# Shaping an antibody against a heavy metal-associated domain

The target is a heavy metal-associated domain-containing protein from Microbacterium. The site spans two helical stretches and an adjoining loop and strand.

Target sequence: MTALRTQRRPNEAMKVEAMKGEAMNEQSYAVEGMTCAHCAGAVDREVRRIEGVADVRVDVAAGIVTVSSASAIADADVVAAVDDAGYTVVSGR

Starting antibody Fv: VH: QVQLKESGPGLVAPSQSLSITCTVSGFSLTSYHVNWIRQPPGKGLEWLGMIRRIGSSEYNSALKSRLSITKDNSKSQVFLKMNSLQTDDTARYYCARLSGTIGGEGGLDYWGQGTLVTVSA VL: DIQMTQTTSSLSASLGDRVTISCRASHDIGGYLNWYQQKPDGTLKLLIYYASNLQSGVPSRFSGSGSGTDYSLTISNLEQEDVATYFCQQYDSYPYTFGGGTKLEIK

In silico complex, binder last:
């Protein structure tokens, strides 16, 4: 009775639908140094490369990245992806 | 000044483990990711994985079960270990630095000379 | 995995020529593509990063272009030192993958 949400990786974009009736996990991270749209795009892209990520929202004004997924994403994976984009996850909000 | 140099065993028997050390100079391992790439003789390049400046590793999923990449920042050394070698693991093994271009726009800007590893009975 | 295809495995050209090496990705890679030169002795050098940016210290006769799935490296005014194999590489998604290479020879 459930459908999977489409993964964000390009080669799997049409593979699944979101599972109906299941709440998506949302995890938010404060990111230092993310001050422009180009910065947000780089962070969005790197975080979407994490297996299991369904969606990413980047609030540049607040410096917050929100990750949606069917199952919890390891914080370390998000930290690594943000670092790959050239920015830093800071502790707290 | 920026230099990377691989040091490996040369010849390894099948089923044994490979250990290669990449010694770097001219930059800090806390500032740059280091990648491992191999090239079988007469063939193309295969990305094996990387170790990030922050210490986490990323692996080519095809090899992940037998591959380990670690480092010692204070010794400026990166280590590649690969278990269960077979003859098709014969290749030149390279380490390379990923440039730290902001916004994820970098490439492997410095490479070691590579070290040949032959897997043969 | 994203497959990178360089359909021309070798090509031969004359000094002073302009050559173009093509690279096609199996999926849109958003410009996350690098070009490398491998000399006959096996040494590797970054030429172009992010599809079109010239790496510091690389001669301006090298240029990169393309978007989406289709990318090109152009070498103008070919010189003897350009004898090498040229590889494209995507870094849009893991695992990072390389094209099969294009070997350039001077006739």
């Amino acid at each position: 009775m459930t459908a999977l949400r489409t993964q964000r990786r390009p080669n799997e974009a049409m593979k699944v639908e979101a599972m109906k009736g299941e709440a998506m996990n949302e995890q938010s991270y404060a990111v230092e140094g993310m001050t422009c749209a180009h910065c947000a795009g780089a962070v969005d892209r790197e975080v979407r490369r994490i297996e299991g990520v369904a969606d990413v929202r980047v609030d540049v004004a607040a410096g917050i990245v929100t990750v949606s997924s069917a199952s919890a994403i390891a914080d370390a994976d998000v930290v690594a992806a943000v670092d790959d984009a050239g920015y830093t996850v800071v502790s707290g909000r | 000044q920026v230099q990377l140099k691989e040091s490996g065993p040369g010849l390894v028997a099948p089923s044994q483990s490979l250990s290669i050390t990449c010694t770097v100079s001219g930059f800090s391992l806390t500032s740059y990711h280091v990648n491992w790439i191999r090239q079988p003789p007469g063939k193309g390049l295969e990305w094996l994985g990387m170790i990030r400046r922050i210490g986490s590793s990323e692996y080519n999923s095809a090899l992940k079960s037998r591959l380990s990449i670690t480092k010692d920042n204070s010794k400026s050394q990166v280590f590649l270990k690969m278990n269960s070698l077979q003859t098709d693991d014969t290749a030149r093994y390279y380490c390379a630095r990923l440039s730290g271009t902001i916004g994820g726009e970098g490439g492997l800007d410095y490479w070691g000379q590579g070290t040949l590893v032959t897997v043969s009975a | 995995d994203i497959q990178m295809t360089q359909t021309t495995s070798s090509l031969s050209a004359s000094l002073g020529d302009r050559v173009t090496i093509s690279c096609r990705a199996s999926h849109d890679i958003g410009g996350y593509l690098n070009w490398y030169q491998q000399k006959p002795d096996g040494t590797l050098k970054l030429l172009i990063y992010y599809a079109s940016n010239l790496q510091s210290g690389v001669p301006s006769r090298f240029s990169g272009s393309g978007s989406g799935t289709d990318y090109s490296l152009t070498i103008s005014n070919l010189e003897q030192e350009d004898v090498a194999t040229y590889f494209c590489q995507q870094y849009d998604s893991y695992p990072y993958t390389f094209g099969g290479g294009t070997k350039l020879e001077i006739k």

HC and LC mark the binder's heavy and light chains, and numbering is sequential along each chain. All structures and outcomes here are computed, and none has been confirmed by experiment.

Initially, HC H33, R52 and R53 engage the target's acidic D83 and D84, while LC Y32, Y91 and D92 gather around target R45.

## The charged helices and their surroundings

Problem: HC G100 has no steady target contact, while LC Y94 rests against target R49 and hydrogen-bonds to D84. Would HC G100R + LC Y94R leave binding unaffected?

Solution: No, predicted binding rises, and this candidate becomes the running best. In a shifted pose, LC R94 forms salt bridges with target E46 and D84, despite the like charge of R49 nearby. HC R100 grazes target G86. Added positive charge plausibly suits the acidic residues, though this candidate cannot separate the edits.

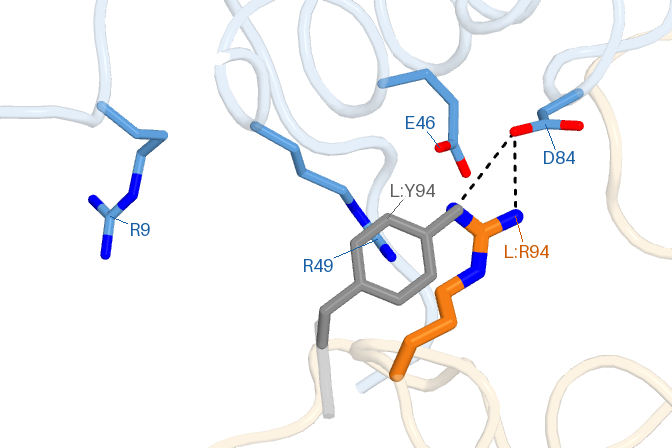
LC Y94R is shown with target R9, E46, R49 and D84, the old side chain gray, the new orange and the target's residues blue. Throughout, dashed lines are the polar contacts of just the one model drawn; the text counts only contacts that most of the models share.

Problem: LC Y50, in CDR-L2, makes no lasting target contact. Does LC Y50H strengthen or weaken the complex?

Solution: It is predicted to do neither, and the running best stands. Histidine also finds no steady partner, which probably explains the indifference.

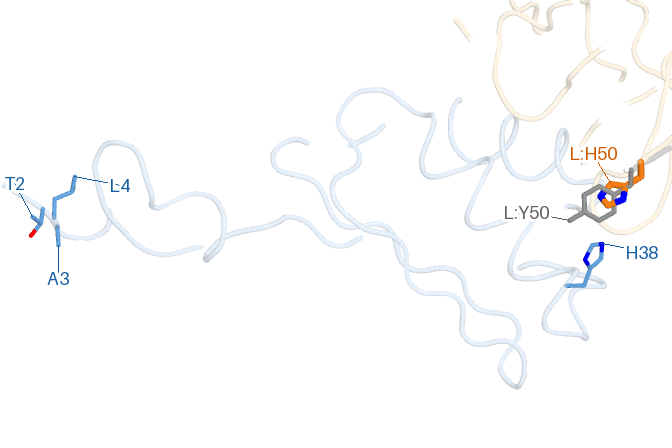
LC Y50H is shown with target T2, A3, L4 and H38.

Problem: HC R53 forms a salt bridge with target D83 and hydrogen-bonds to T88 and the Y87 backbone. HC G104 shares a backbone hydrogen bond with target A85. Is HC R53L+G104D an improvement over the running best?

Solution: No, it is a large predicted step backward, with no reliable pose. Removing a positive charge and adding a negative one near acidic residues could both hurt.

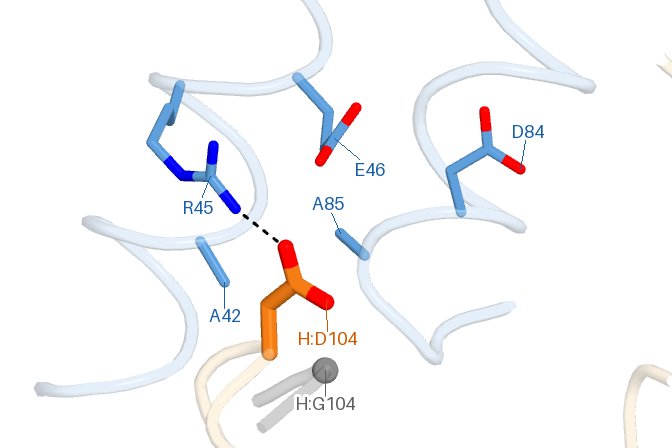
HC G104D is shown with target A42, R45, E46, D84 and A85.

## CDR-H2 and the acidic helix

Problem: HC I54 lies against target A80 and D83. How is binding affected by HC I54E?

Solution: Very negatively, in the prediction. No trustworthy pose emerges, but a carboxylate here would probably repel target D83 and sacrifice nonpolar packing.

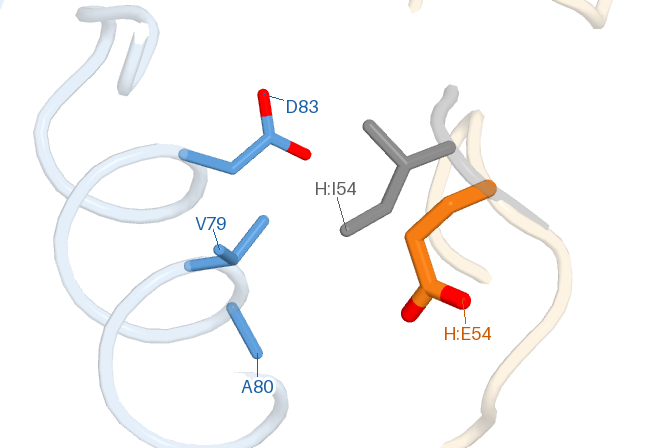
HC I54E is shown with target V79, A80 and D83.

Problem: The running best still has HC I54 against target A80 and D83. Could you say whether HC I54L tends to improve or spoil binding?

Solution: It improves predicted binding and is carried forward. Leucine touches target D83, while HC R100 and G103 gain hydrogen bonds to the backbones of target Y87 and A85, respectively. HC R52 loses contact with target A80. Moving the side chain's branch point may help CDR-H3 settle.

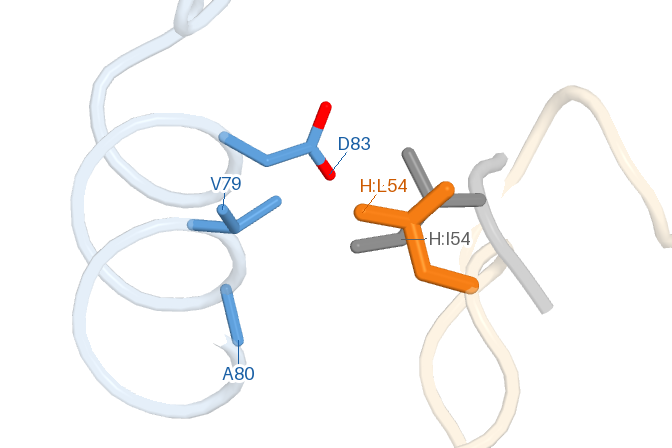
HC I54L is shown with target V79, A80 and D83.

Problem: HC L54 touches target D83, LC Y32 packs against and hydrogen-bonds to target R45, and LC Y91 grazes target R45 and R49. Is HC L54Y + LC Y32S+Y91H affinity-enhancing, affinity-reducing or affinity-neutral?

Solution: Strongly affinity-reducing, as modelled, with no dependable pose. Extra bulk at HC 54 or loss of the ring beside target R45 may be responsible, but the edits are not separated.

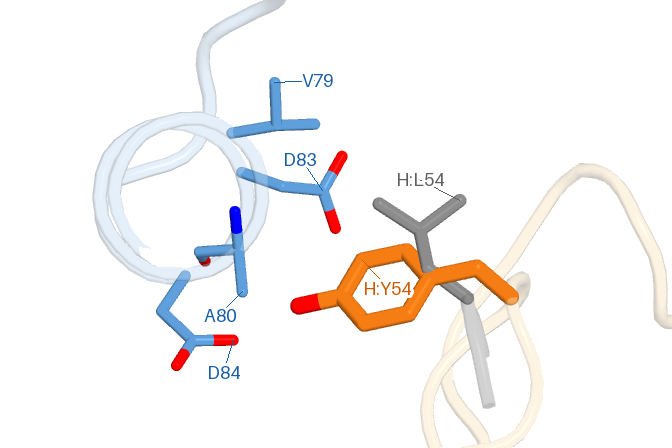
HC L54Y is shown with target V79, A80, D83 and D84.

Problem: HC L54 remains against target D83. Is it true that HC L54F would leave binding unaffected?

Solution: No, predicted binding drops sharply, so leucine stays. Phenylalanine also touches target D83, so the contacts do not explain the loss. A rigid ring may fit less well than a branched aliphatic chain.

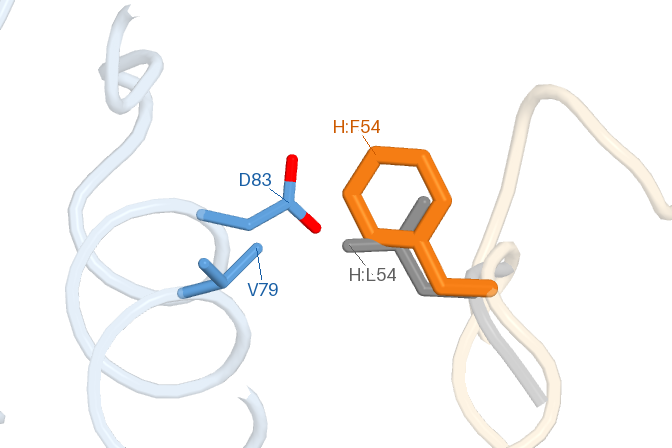
HC L54F is shown with target V79 and D83.

## CDR-H3 and neighbouring loops

Problem: HC G104 bonds to the target's A85 backbone, LC Y32 packs against and hydrogen-bonds to target R45, and LC S93 brushes target R49. Does HC G104S + LC Y32V+S93G strengthen or weaken the complex?

Solution: It weakens the modelled complex. LC V32 keeps the packing without the hydrogen bond, and LC G93 still brushes target R49. The pose shifts, and HC G103 and S104 both lack bonds to target A85. These losses may outweigh new contacts, such as HC E105 with target Y87.

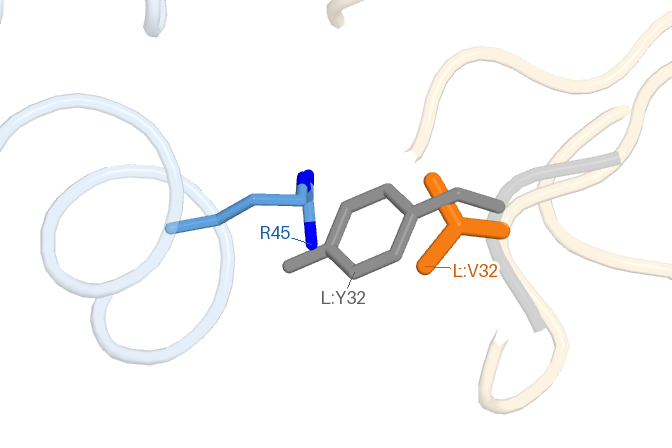
LC Y32V is shown with target R45, the old binder laid onto the new pose.

Problem: HC M50 grazes target D84, HC G104 bonds to target A85, and LC Y50 now brushes target H38. Does HC M50H+G104H + LC Y50N improve on the running best?

Solution: No, it is predicted to be far worse. Both residues at position 50 keep their faint contacts, but HC H104 has no steady partner. The shifted pose loses hydrogen bonds to target A85 and Y87, suggesting that CDR-H3 may need glycine's flexibility here.

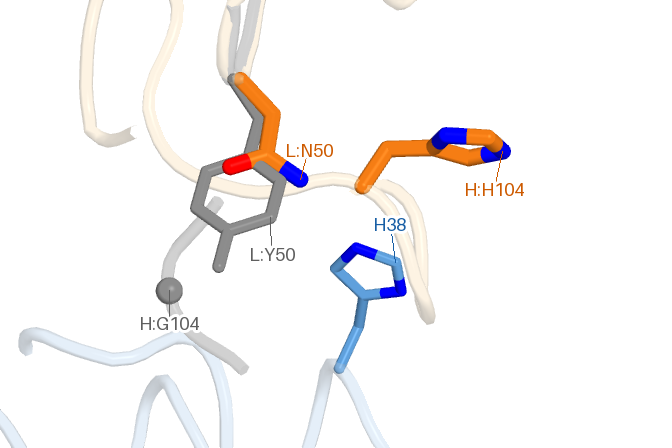
HC G104H + LC Y50N is shown with target H38, the old binder laid onto the new pose.

Problem: HC I102 leans on target Y87. How does HC I102D affect binding?

Solution: Hardly at all, by prediction, so isoleucine stays in the running best. Aspartate also leans on target Y87, and HC R52 regains target A80. This position apparently does not require a hydrophobic side chain.

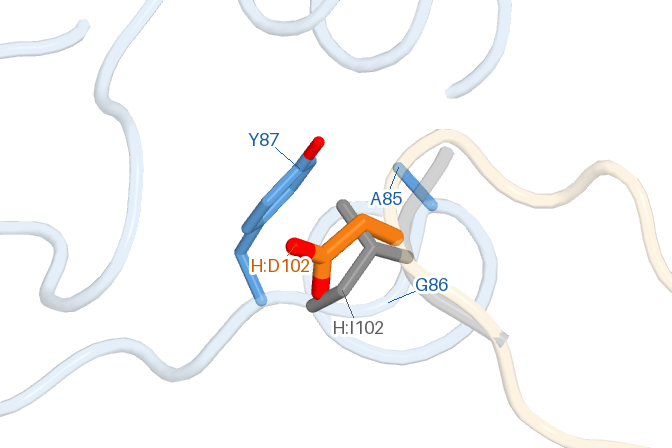
HC I102D is shown with target A85, G86 and Y87.

Problem: HC R100 pairs with target D83, touches G86 and bonds to the Y87 backbone. HC G103 and G104 both bond to the target's A85 backbone. Would HC R100T+G103V+G104I tend to improve or spoil binding?

Solution: It is expected to spoil it. In a different pose, HC T100 has no steady contact, HC V103 packs against target D84 and bonds to its backbone, and HC I104 grazes target R45 and E46. Losing the arginine and crowding the turn may both contribute.

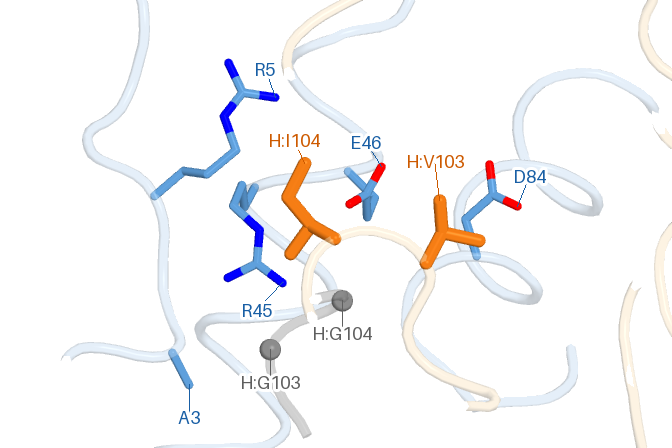
HC G103V+G104I is shown with target A3, R5, R45, E46 and D84, the old binder laid onto the new pose.

Problem: HC E58 sits near the like-charged target D84, HC I102 touches target Y87, and HC E105 hydrogen-bonds to target H38. Does HC E58A+I102D+E105R count as affinity-enhancing, affinity-reducing or affinity-neutral?

Solution: Affinity-enhancing, as computed, and all three edits carry forward. HC A58 has no steady contact, HC D102 keeps target Y87, and HC R105 lies against target H38. Since HC I102D alone is neutral, relief of repulsion or the new arginine is the likelier cause.

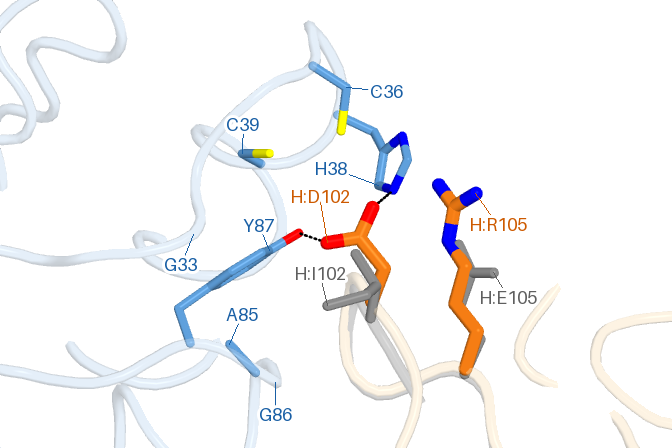
HC I102D+E105R is shown with target G33, C36, H38, C39, A85, G86 and Y87.

## The flanks of CDR-H3

Problem: HC R100 retains its salt bridge to target D83 and its contacts with G86 and Y87. Would HC R100G leave binding unaffected?

Solution: No, predicted binding falls steeply. Glycine keeps none of those contacts. This single edit isolates the arginine's value in the running best, which probably comes from its charge and reach.

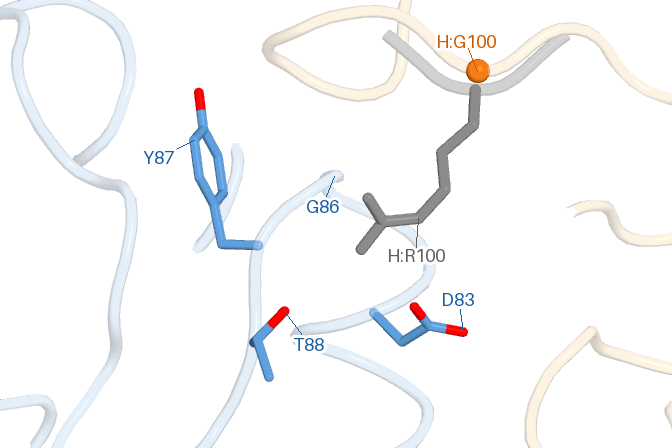
HC R100G is shown with target D83, G86, Y87 and T88.

Problem: HC R105 rests against target H38. Does HC R105Q strengthen or weaken the complex?

Solution: It greatly weakens the predicted complex. HC Q105 instead makes a backbone hydrogen bond with target A85, while HC G103 and G104 lose theirs and HC D102 leaves target Y87. Arginine may help position this version of the loop.

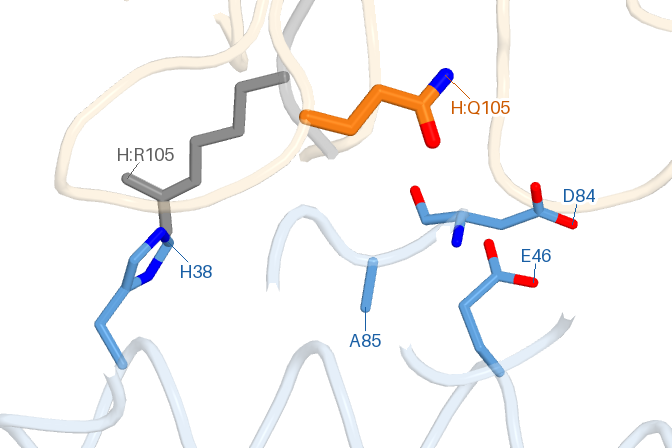
HC R105Q is shown with target H38, E46, D84 and A85.

Problem: HC T101 only skims target A85 and G86. Is HC T101L an improvement over the running best?

Solution: No, it is predicted to be on par and is not kept. Leucine skims the same residues, so its extra bulk probably goes unused.

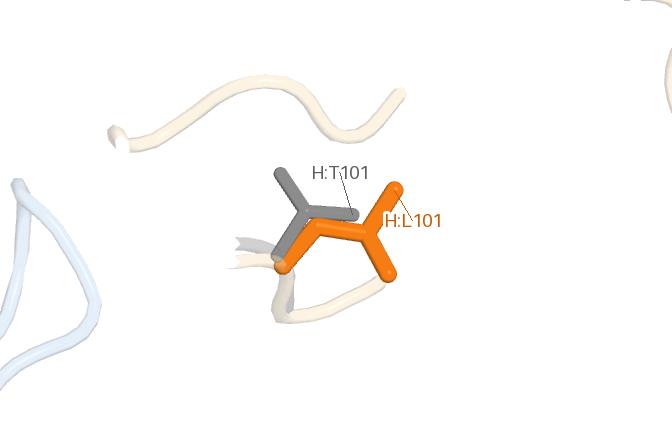
HC T101L is shown, with no target residue close enough to draw.

Problem: HC S99 has no steady target contact. How is binding affected by HC S99T?

Solution: Predicted binding is about the same, and serine stays. Threonine likewise finds no partner, and a new hydrogen bond from HC R100 to target T88 brings no evident benefit.

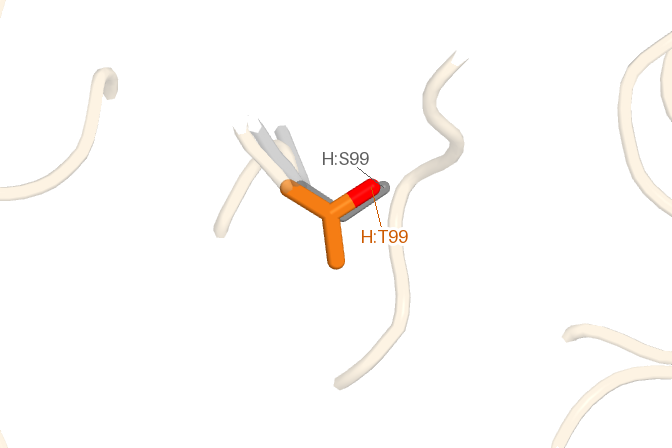
HC S99T is shown, with no target residue near enough to appear.

## The whole interface

The best design carries HC I54L+E58A+G100R+I102D+E105R + LC Y94R. It is predicted to bind far better than the start, with moderate confidence in the modelled interface.

Final sequence: VH: QVQLKESGPGLVAPSQSLSITCTVSGFSLTSYHVNWIRQPPGKGLEWLGMIRRLGSSAYNSALKSRLSITKDNSKSQVFLKMNSLQTDDTARYYCARLSRTDGGRGGLDYWGQGTLVTVSA VL: DIQMTQTTSSLSASLGDRVTISCRASHDIGGYLNWYQQKPDGTLKLLIYYASNLQSGVPSRFSGSGSGTDYSLTISNLEQEDVATYFCQQYDSRPYTFGGGTKLEIK

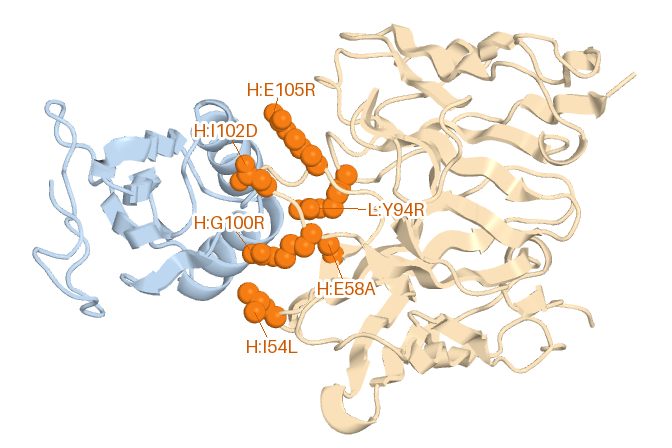
The whole final complex shows the target in pale blue, the binder in pale orange and side chains that differ from the start as orange spheres.

The predictions favor positive charge around target D83 and D84, supplied by arginines at HC 52, 53 and 100 and LC 94, with the clearest evidence for HC R100. HC H33 adds a hydrogen bond to target D84, while aromatic LC Y32, the LC Y91 backbone and acidic LC D92 hold target R45.

They also favor leucine at HC 54, arginine at HC 105 beside target H38, and glycines at HC 103 and 104 against the target's A85 backbone, although those glycines change only alongside other edits. HC 99, 101 and 102 and LC 50 tolerate the single edits tried. The predictions argue against an acidic or aromatic residue at HC 54, side chains in the glycine turn, and removal of the interface arginines.